# Designing an Antibody Fv Against TusB

The target is the sulfur relay protein TusB from Photobacterium.

Target sequence: MLHIFTSSPFQSRALEQSLSTIVADDAVLLIQDAVLAITANFDALTVLRDQGITISVLLPDLHARGLVGRLGEGFEGVDYQGFVSLTEAHETQMKWD

Starting binder, with its heavy chain (HC) and light chain (LC) each numbered sequentially: VH: QVQLVQSGAEVKKPGASVKVSCKASGYTKRIIHMHWVRQAPGQGLEWMGRINLFGGETKYAPRLQDRVTMTRDTSTSTVYMELSSLRSEDTAVYYCARLRGRSGPYWGQGTTVTVSS VL: DVVMTQSPLSLPVTLGQPASISCKSSQSLVMRSGDSLLNWFQQRPGQSPRRLIYEASNRDSGVPDRFSGSGSGTDFTLKISRVEAEDVGVYYCMQYLRQRPTFGQGTRLEIK

Modelled complex:
């Protein structure tokens, strides 16, 4: 399953709430305001990485917020084609706000 | 079905480099990570690293990180593993593999690399 | 790195008898979902490895039901209820924390 997050982790507990739902074969994609997750250390993201979950971040949404230069280790930047490829790689998607 | 087909056996001298290819065919859109694992003669499995096929991010085993490079060519569905500064202890069978996923793992047929003077 | 320790390293078994292989990890492999990041592989002589068990207890498609996995956290077991001649080979456990897998040393299964 692909888990898509749209809300800022400063305003939403969605990442923390997802930890009991996300299984080993799942992936995370951060879009819209959720891309702000790269700007601080969130415990939920550390847990997901330790469990081997790939955390992808939509590059256009980083660019729109002036954050492309802050993309660091532990996140995989994807363009719109990478977004489409992720949705094709997973049979199901779940959106978190 | 996915098939992983690797390049042929290689004989190298110490200090040289080797580049092994792994071509994926079939239902490849579901392969997110490709791993490389090697096995020295009579020995166990040693993980070398992996590459994300969508974004190109790599992770390498700490013992090898200074000598290994993994790349991908999305137009040919091919991944490459290059190991530099070869030593006799690098003599092994090198596998590309999908190690995780409920739809089943796939292993290449293996590529024998022999390092001898 | 997470150290994976298998026992026994050599396992002679009489045809038709059960076999059991232990794997212990230096760190807990349990996810918050409850799944364990532990796989079992079989390597027959002269062949590439084949996965038997994923997430500690789930059999892969096409794997005979005489193979089973159990355990959670740090202690895991692979069982073969009745060993057949085709089961000869080396068995490996593998963990997947932080997308940096490590393997056990392998257990060589032979028919006595």
């Amino acid at each position: 399953m692909l888990h898509i997050f749209t809300s800022s982790p400063f305003q939403s507990r969605a990442l923390e709430q997802s930890l009991s739902t996300i299984v080993a074969d799942d992936a995370v994609l951060l879009i819209q305001d959720a891309v702000l997750a790269i700007t601080a250390n969130f415990d939920a993201l550390t847990v997901l990485r330790d469990q081997g979950i790939t955390i992808s971040v939509l590059l256009p949404d980083l660019h729109a917020r002036g954050l492309v230069g802050r993309l660091g280790e532990g996140f995989e930047g994807v363009d719109y084609q990478g977004f489409v490829s992720l949705t094709e790689a997973h049979e199901t998607q779940m959106k978190w706000d | 079905q996915v098939q992983l087909v690797q390049s042929g056996a290689e004989v190298k001298k110490p200090g040289a480099s080797v580049k092994v290819s792994c071509k994926a065919s079939g239902y490849t859109k579901r392969i997110i990570h490709m791993h490389w694992v090697r096995q020295a003669p009579g020995q166990g499995l040693e993980w070398m690293g992996r590459i994300n096929l969508f974004g190109g991010e790599t992770k390498y085993a700490p013992r090898l990180q200074d000598r290994v490079t993994m790349t991908r060519d999305t137009s040919t569905s091919t991944v490459y593993m290059e190991l530099s500064s070869l030593r006799s202890e690098d003599t092994a069978v090198y596998y590309c593999a999908r190690l995780r996923g409920r739809s089943g793992p796939y292993w290449g047929q293996g590529t024998t690399v022999t390092v001898s003077s | 790195d997470v150290v994976m320790t298998q026992s026994p390293l050599s396992l002679p078994v009489t045809l038709g008898q059960p076999a059991s292989i232990s794997c212990k990890s230096s760190q807990s492999l349990v996810m918050r979902s409850g799944d364990s990041l532990l796989n079992w592989f079989q390597q027959r002589p002269g062949q590439s490895p084949r996965r038997l068990i994923y997430e500690a207890s789930n059999r892969d498609s096409g794997v005979p039901d005489r193979f089973s996995g159990s355990g959670s956290g740090t202690d895991f077991t692979l069982k073969i209820s009745r060993v057949e001649a085709e089961d000869v080979g080396v068995y490996y456990c593998m963990q997947y924390l932080r997308q940096r897998p490590t393997f056990g040393q392998g257990t060589r299964l032979e028919i006595k």

All structures and binding outcomes here are computed predictions, and experiments might show something different.

## CDR-H2 and the neighboring loops

Could F to P at HC position 54 cost the binder some of its grip on the target?

Result: No, the predicted grip tightens greatly. In CDR-H2, HC F54 rests against target S85, L86 and A89, whereas proline meets G82, S85 and L86 on the same helix. The compact, rigid ring may fit this surface better, even though HC N52 loses its hydrogen bond to target E76. This mutant becomes the parent sequence.

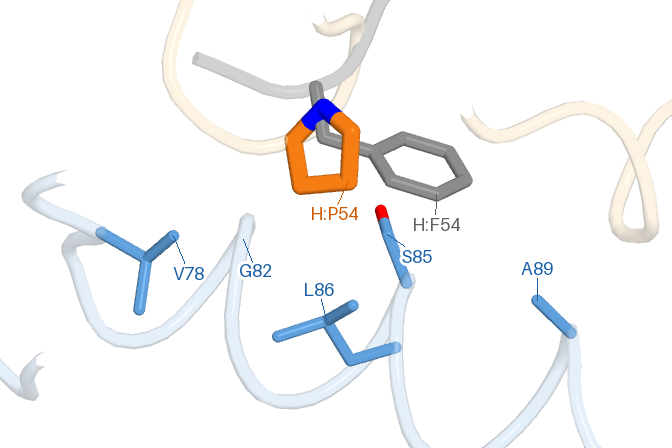
F to P at HC position 54, with the old side chain gray, the new one orange, and target G82, S85, L86 and A89 blue. Only one of the repeated predictions is pictured each time, with dashes for its possible hydrogen bonds; the discussion ignores those that don't recur across predictions.

Do R to Y at LC position 32 and R to P at LC position 98 help or hurt?

Result: They hurt predicted binding badly. Tyrosine in CDR-L1 still lies against target L19 and V47, but the backbone hydrogen bond to target Q51 disappears. Proline in CDR-L3, lacking both a charge and a backbone NH, touches target D50 without the former salt bridge or backbone hydrogen bond. Either edit could be responsible, and neither is kept.

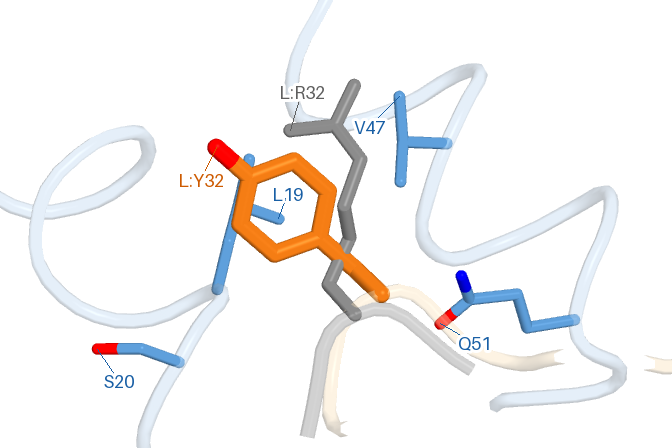
R to Y at LC position 32, beside target L19, V47 and Q51.

What do K to G at HC position 29 and R to K at LC position 98 do to binding?

Result: They impair modelled binding. Glycine in CDR-H1 gives up the packing and salt bridge with target E88. LC K98 retains the backbone hydrogen bond to target D50 but, despite its charge, forms no salt bridge. The lost charge pairing plausibly explains the decline, and the parent sequence stays.

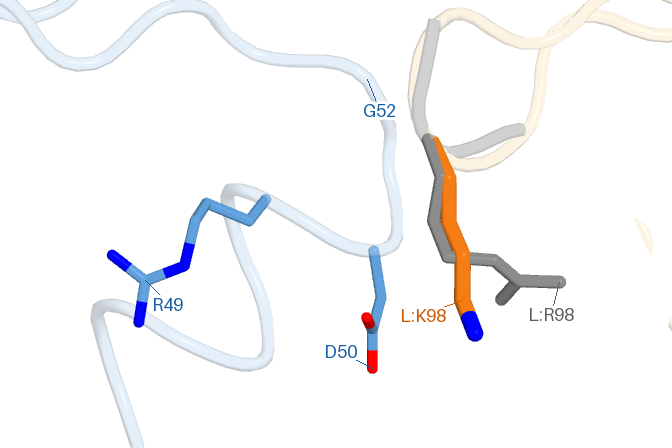
R to K at LC position 98, near target R49, D50 and G52.

What's the binding verdict on M to Q at LC position 31 with S to M at LC position 33?

Result: Unfavorable, with much weaker binding predicted. LC M31 nestles among target V23, A24, Q51 and I53, while glutamine only grazes Q51. Methionine at LC position 33 makes little contact, like the serine before it. A polar amide probably suits this largely nonpolar patch poorly, though the edits are not separated. Both are dropped.

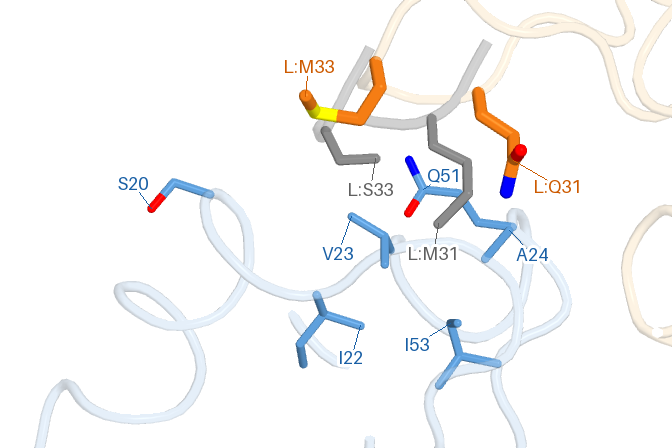
M to Q at LC position 31 and S to M at LC position 33, with target V23, A24, Q51 and I53.

How do P to L at HC position 54 and G to Q at HC position 101 look for binding?

Result: Poor; computed binding deteriorates. Leucine reaches only target L86, leaving G82 and S85. In CDR-H3, glutamine gains contact with target A24 and a backbone hydrogen bond to D25, while HC R100 trades its hold on target A24 for a salt bridge with D25. The gains apparently fall short of the losses, so the parent sequence stands.

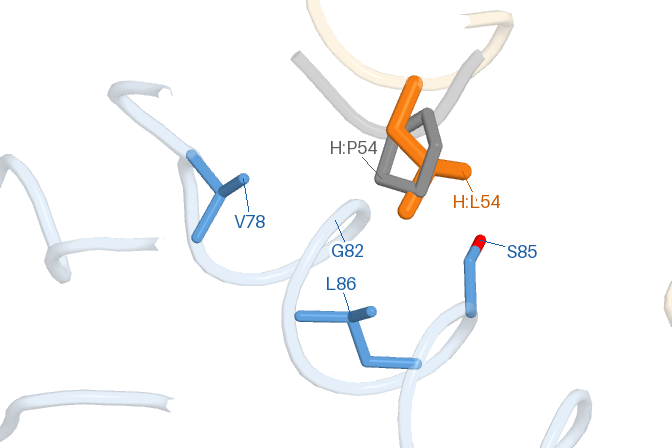
P to L at HC position 54, beside target G82, S85 and L86.

## CDR-L3 and the target around D50

Could R to Y at LC position 98 cost the binder some of its grip?

Result: Yes, the modelled grip loosens. Tyrosine stays against target D50 but loses the salt bridge and backbone hydrogen bond. New contacts from LC L97 to target Q51 and G52 do not appear to compensate. This single edit suggests that arginine's pairing with the acidic side chain matters, and the arginine stays.

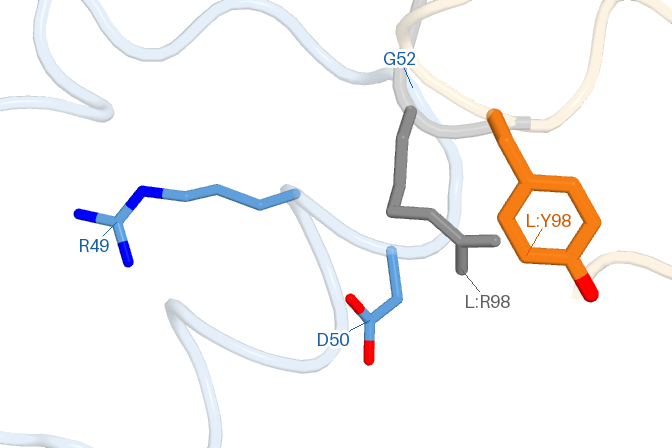
R to Y at LC position 98, with target R49, D50 and G52.

Does L to R at LC position 97 help or hurt?

Result: It hurts predicted binding severely. Leucine only brushes target D50, whereas arginine lies against Q51 and makes backbone hydrogen bonds with Q51 and G52. Elsewhere, HC H33 loses its hydrogen bond to target T54, and HC R100 its packing on target A24. With gains alongside losses, the contacts do not readily explain so large a drop. The edit is discarded.

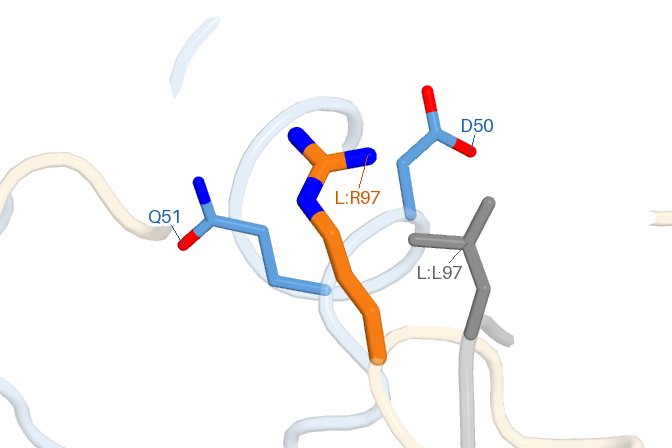
L to R at LC position 97, near target D50 and Q51.

## The heavy chain and target T54, E76 and A89

What does H to S at HC position 33 do to binding?

Result: It leaves predicted binding about the same. Histidine touches and hydrogen-bonds to target T54, while the shorter serine has no stable contact. At target E76, backbone hydrogen bonds from HC G55 and G56 appear as the HC R50 salt bridge goes. These changes may balance out, and the parent sequence is retained.

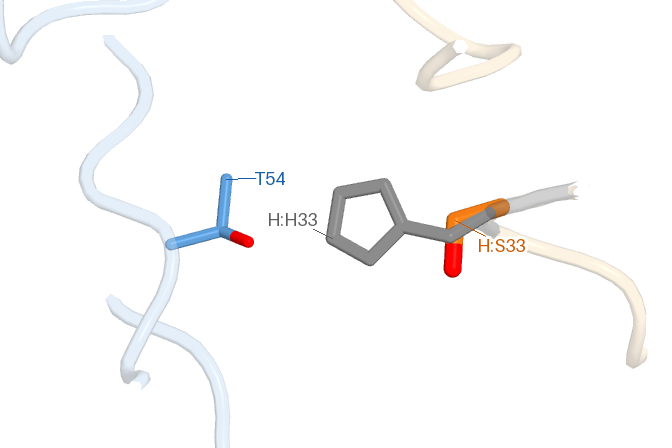
H to S at HC position 33, beside target T54.

What's the binding verdict on G to D at HC position 55?

Result: Strongly unfavorable in the prediction. This CDR-H2 glycine skims target G77 and V78. The mutant cannot be placed reliably on the target, so its contacts are unknown. Aspartate might crowd the target strand, repel target E76 or strain a turn that needs glycine. It is not adopted.

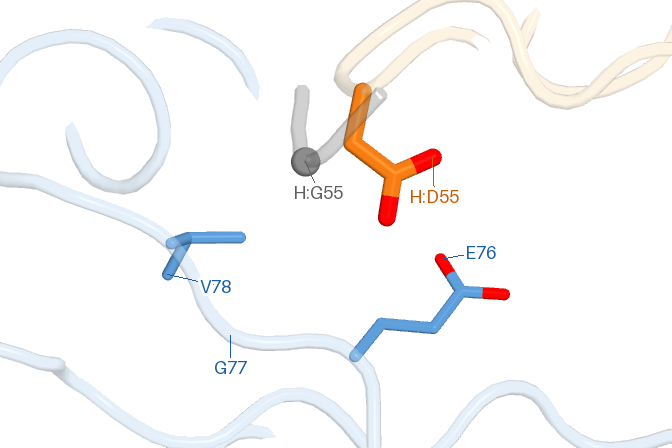
G to D at HC position 55, with target E76, G77 and V78.

How do R to G at HC position 30 and P to F at HC position 54 look for binding?

Result: Poor; binding is expected to weaken. Glycine makes a backbone hydrogen bond with target A89 but forfeits the salt bridge to E91, and HC K29 loses its own to target E88. Phenylalanine returns to target S85, L86 and A89, undoing the earlier favorable edit. That reversal probably contributes, leaving glycine's role uncertain. Neither is kept.

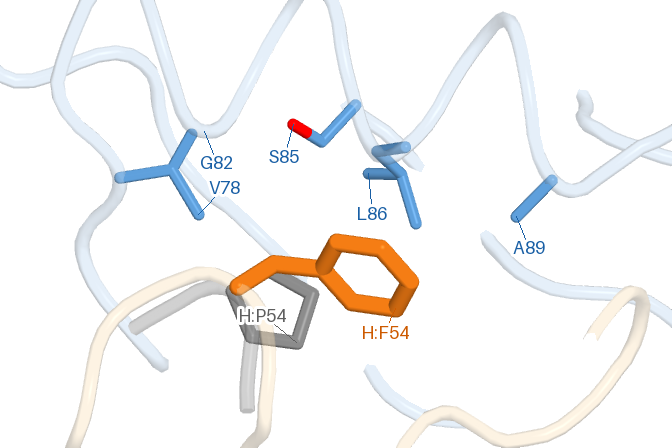
P to F at HC position 54, beside target G82, S85, L86 and A89.

Could E to I at HC position 57 and P to A at HC position 105 cost the binder some grip?

Result: No, the computed grip stays much as before. Isoleucine lies against target E76 as glutamate does, and HC position 105 makes no lasting contact with either side chain. Simply removing a negative charge beside target E76 seems insufficient in this pairing. The parent sequence is unchanged.

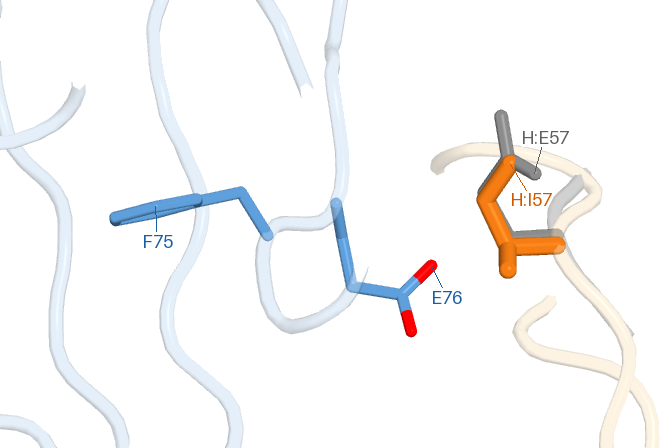
E to I at HC position 57, near target F75 and E76.

## The target loop around A24

Does S to N at LC position 33 help or hurt?

Result: Neither, according to the prediction. Serine sits at the fringe of target L19, S20, I22 and V23, and asparagine adds a hydrogen bond to the I22 backbone. Such a bond may do little more than replace one to water. The edit is not carried forward.

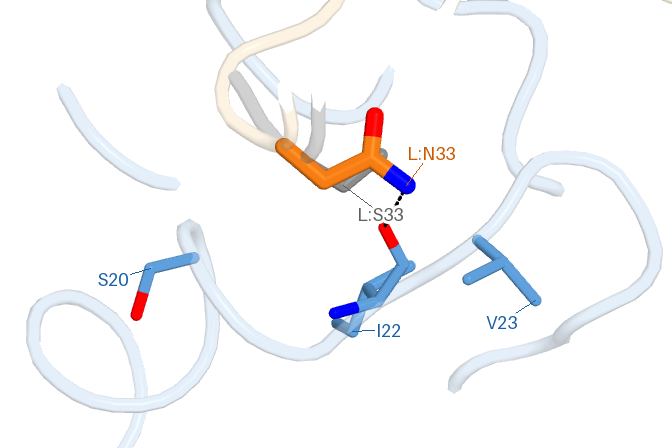
S to N at LC position 33, with target S20, I22 and V23.

What do E to S at LC position 55 and Y to H at LC position 96 do to binding?

Result: They sharply impair modelled binding. Serine in CDR-L2 loses glutamate's contact with target A24, while LC position 96 remains marginal near target G52. HC R100 also releases target A24 and pairs with D25. Loss of the hold on A24 is a plausible cause, but neither edit is isolated. Both are rejected.

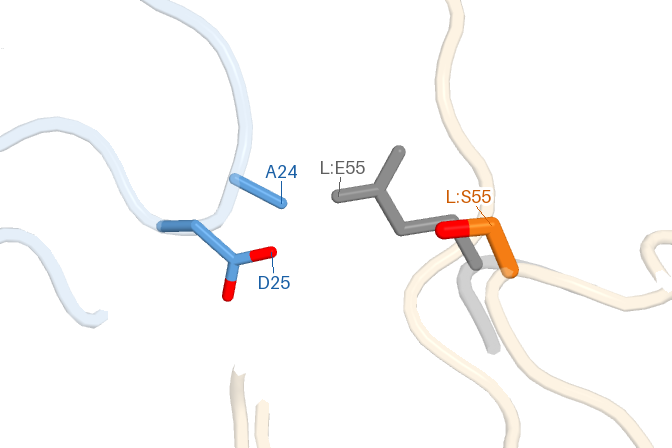
E to S at LC position 55, beside target A24 and D25.

What's the binding verdict on I to V at HC position 32 with G to R at HC position 101?

Result: Unfavorable, with far weaker binding expected. The smaller valine scarcely reaches target A89, where isoleucine packs. Arginine, unlike glycine, engages target A24, D25 and Q51, but HC R100 again exchanges its hydrogen bond to A24 for contacts with D25. That shift recurs in weaker mutants, although it is not proven to be the cause. The parent sequence stays.

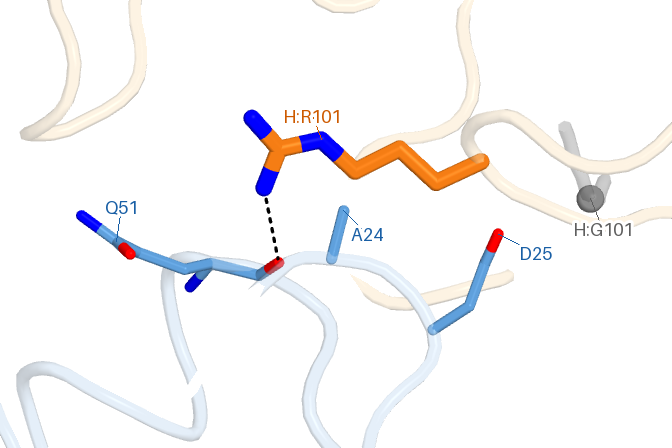
G to R at HC position 101, with the old binder laid onto the new pose near target A24, D25 and Q51.

## CDR-H1, CDR-H2 and CDR-L3

How do K to W at HC position 29 and H to N at HC position 33 look for binding?

Result: Very poor; predicted binding falls steeply. In the parent sequence, HC K29 forms a salt bridge with target E88 and HC H33 hydrogen-bonds to target T54. Tryptophan cannot supply that charge, but the mutant yields no trustworthy arrangement from which to identify a cause. Both edits are dropped.

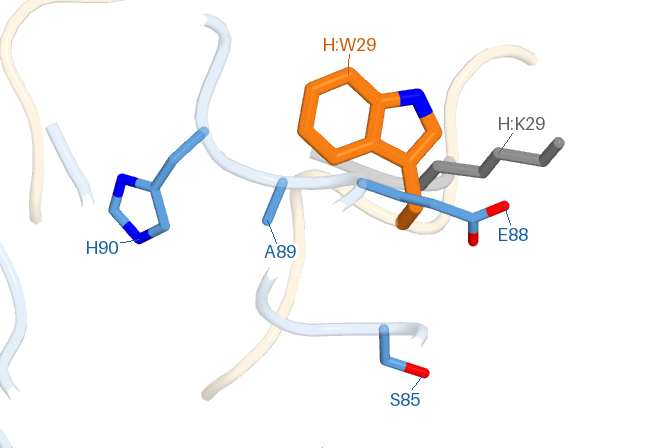
K to W at HC position 29, with the mutant laid onto the earlier design's pose near target S85, E88, A89 and H90.

Could I to M at HC position 32 and E to K at HC position 57 cost the binder some grip?

Result: No, the predicted grip tightens. Isoleucine contacts only target A89, while the longer, flexible methionine reaches T54, L86, A89 and H90. Lysine replaces a negative charge beside target E76, hydrogen-bonds to the backbone of target G72 and F75, and bonds to E76 through its own backbone. Either edit or both may supply the gain. This mutant becomes the parent sequence.

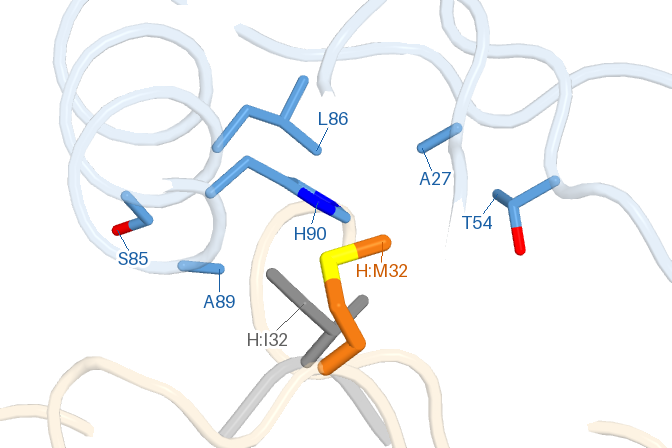
I to M at HC position 32, among target T54, L86, A89 and H90.

Does H to F at HC position 33 help or hurt?

Result: It hurts computed binding greatly, and no dependable bound structure emerges. Phenylalanine cannot make histidine's hydrogen bond to target T54. Yet serine loses that bond at little cost in the earlier parent sequence, so the bulky, nonpolar ring is the likelier problem. Histidine stays.

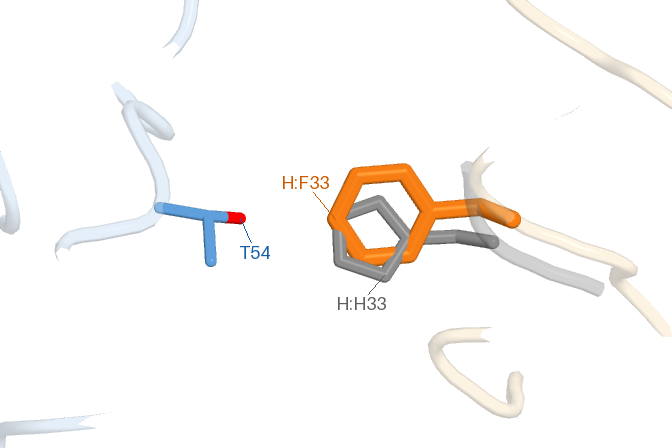
H to F at HC position 33, beside target T54.

What does R to Y at LC position 98 do to binding in the updated parent sequence?

Result: It again impairs predicted binding. Tyrosine hardly meets target D50, and the salt bridge and backbone hydrogen bond vanish. LC L97 once more picks up target Q51 and G52 without offsetting the loss. The preference for arginine holds in both backgrounds, and it is retained.

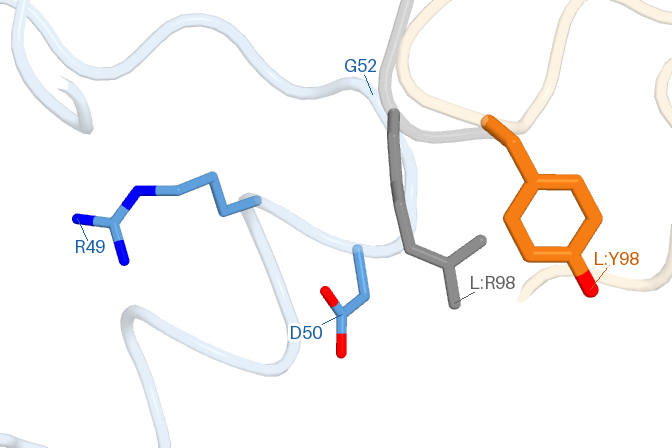
R to Y at LC position 98, near target R49, D50 and G52.

## The whole interface

The best design carries I to M at HC position 32, F to P at HC position 54 and E to K at HC position 57. Its predicted binding is far better than that of the starting design, with moderate confidence in the modelled interface.

Final sequence: VH: QVQLVQSGAEVKKPGASVKVSCKASGYTKRIMHMHWVRQAPGQGLEWMGRINLPGGKTKYAPRLQDRVTMTRDTSTSTVYMELSSLRSEDTAVYYCARLRGRSGPYWGQGTTVTVSS VL: DVVMTQSPLSLPVTLGQPASISCKSSQSLVMRSGDSLLNWFQQRPGQSPRRLIYEASNRDSGVPDRFSGSGSGTDFTLKISRVEAEDVGVYYCMQYLRQRPTFGQGTRLEIK

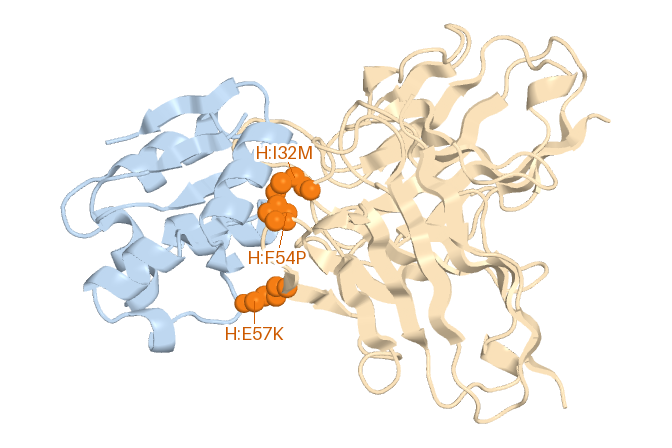
The final complex, with the target pale blue, the binder pale orange, and side chains that differ from the start as orange spheres.

Along the target helix from G82 to A89, the predictions favor compact proline at HC position 54, the clearest single gain. They also favor, as a pair, flexible, nonpolar HC M32 near target L86 and positive HC K57 near target E76.

The favored design meets other acidic residues with positive side chains too: HC K29 at target E88, HC R30 at target E91 and, best supported, LC R98 at target D50. Around target A24 and Q51, it keeps nonpolar LC M31, the packing of LC E55, and hydrogen bonds from HC R100 and LC R32.

The predictions argue against aspartate at HC position 55, phenylalanine at HC position 33, arginine at LC position 97 and, more tentatively, edits that draw HC R100 away from target A24. They favor side chains that fit while preserving these contacts, since added contacts alone often bring no improvement.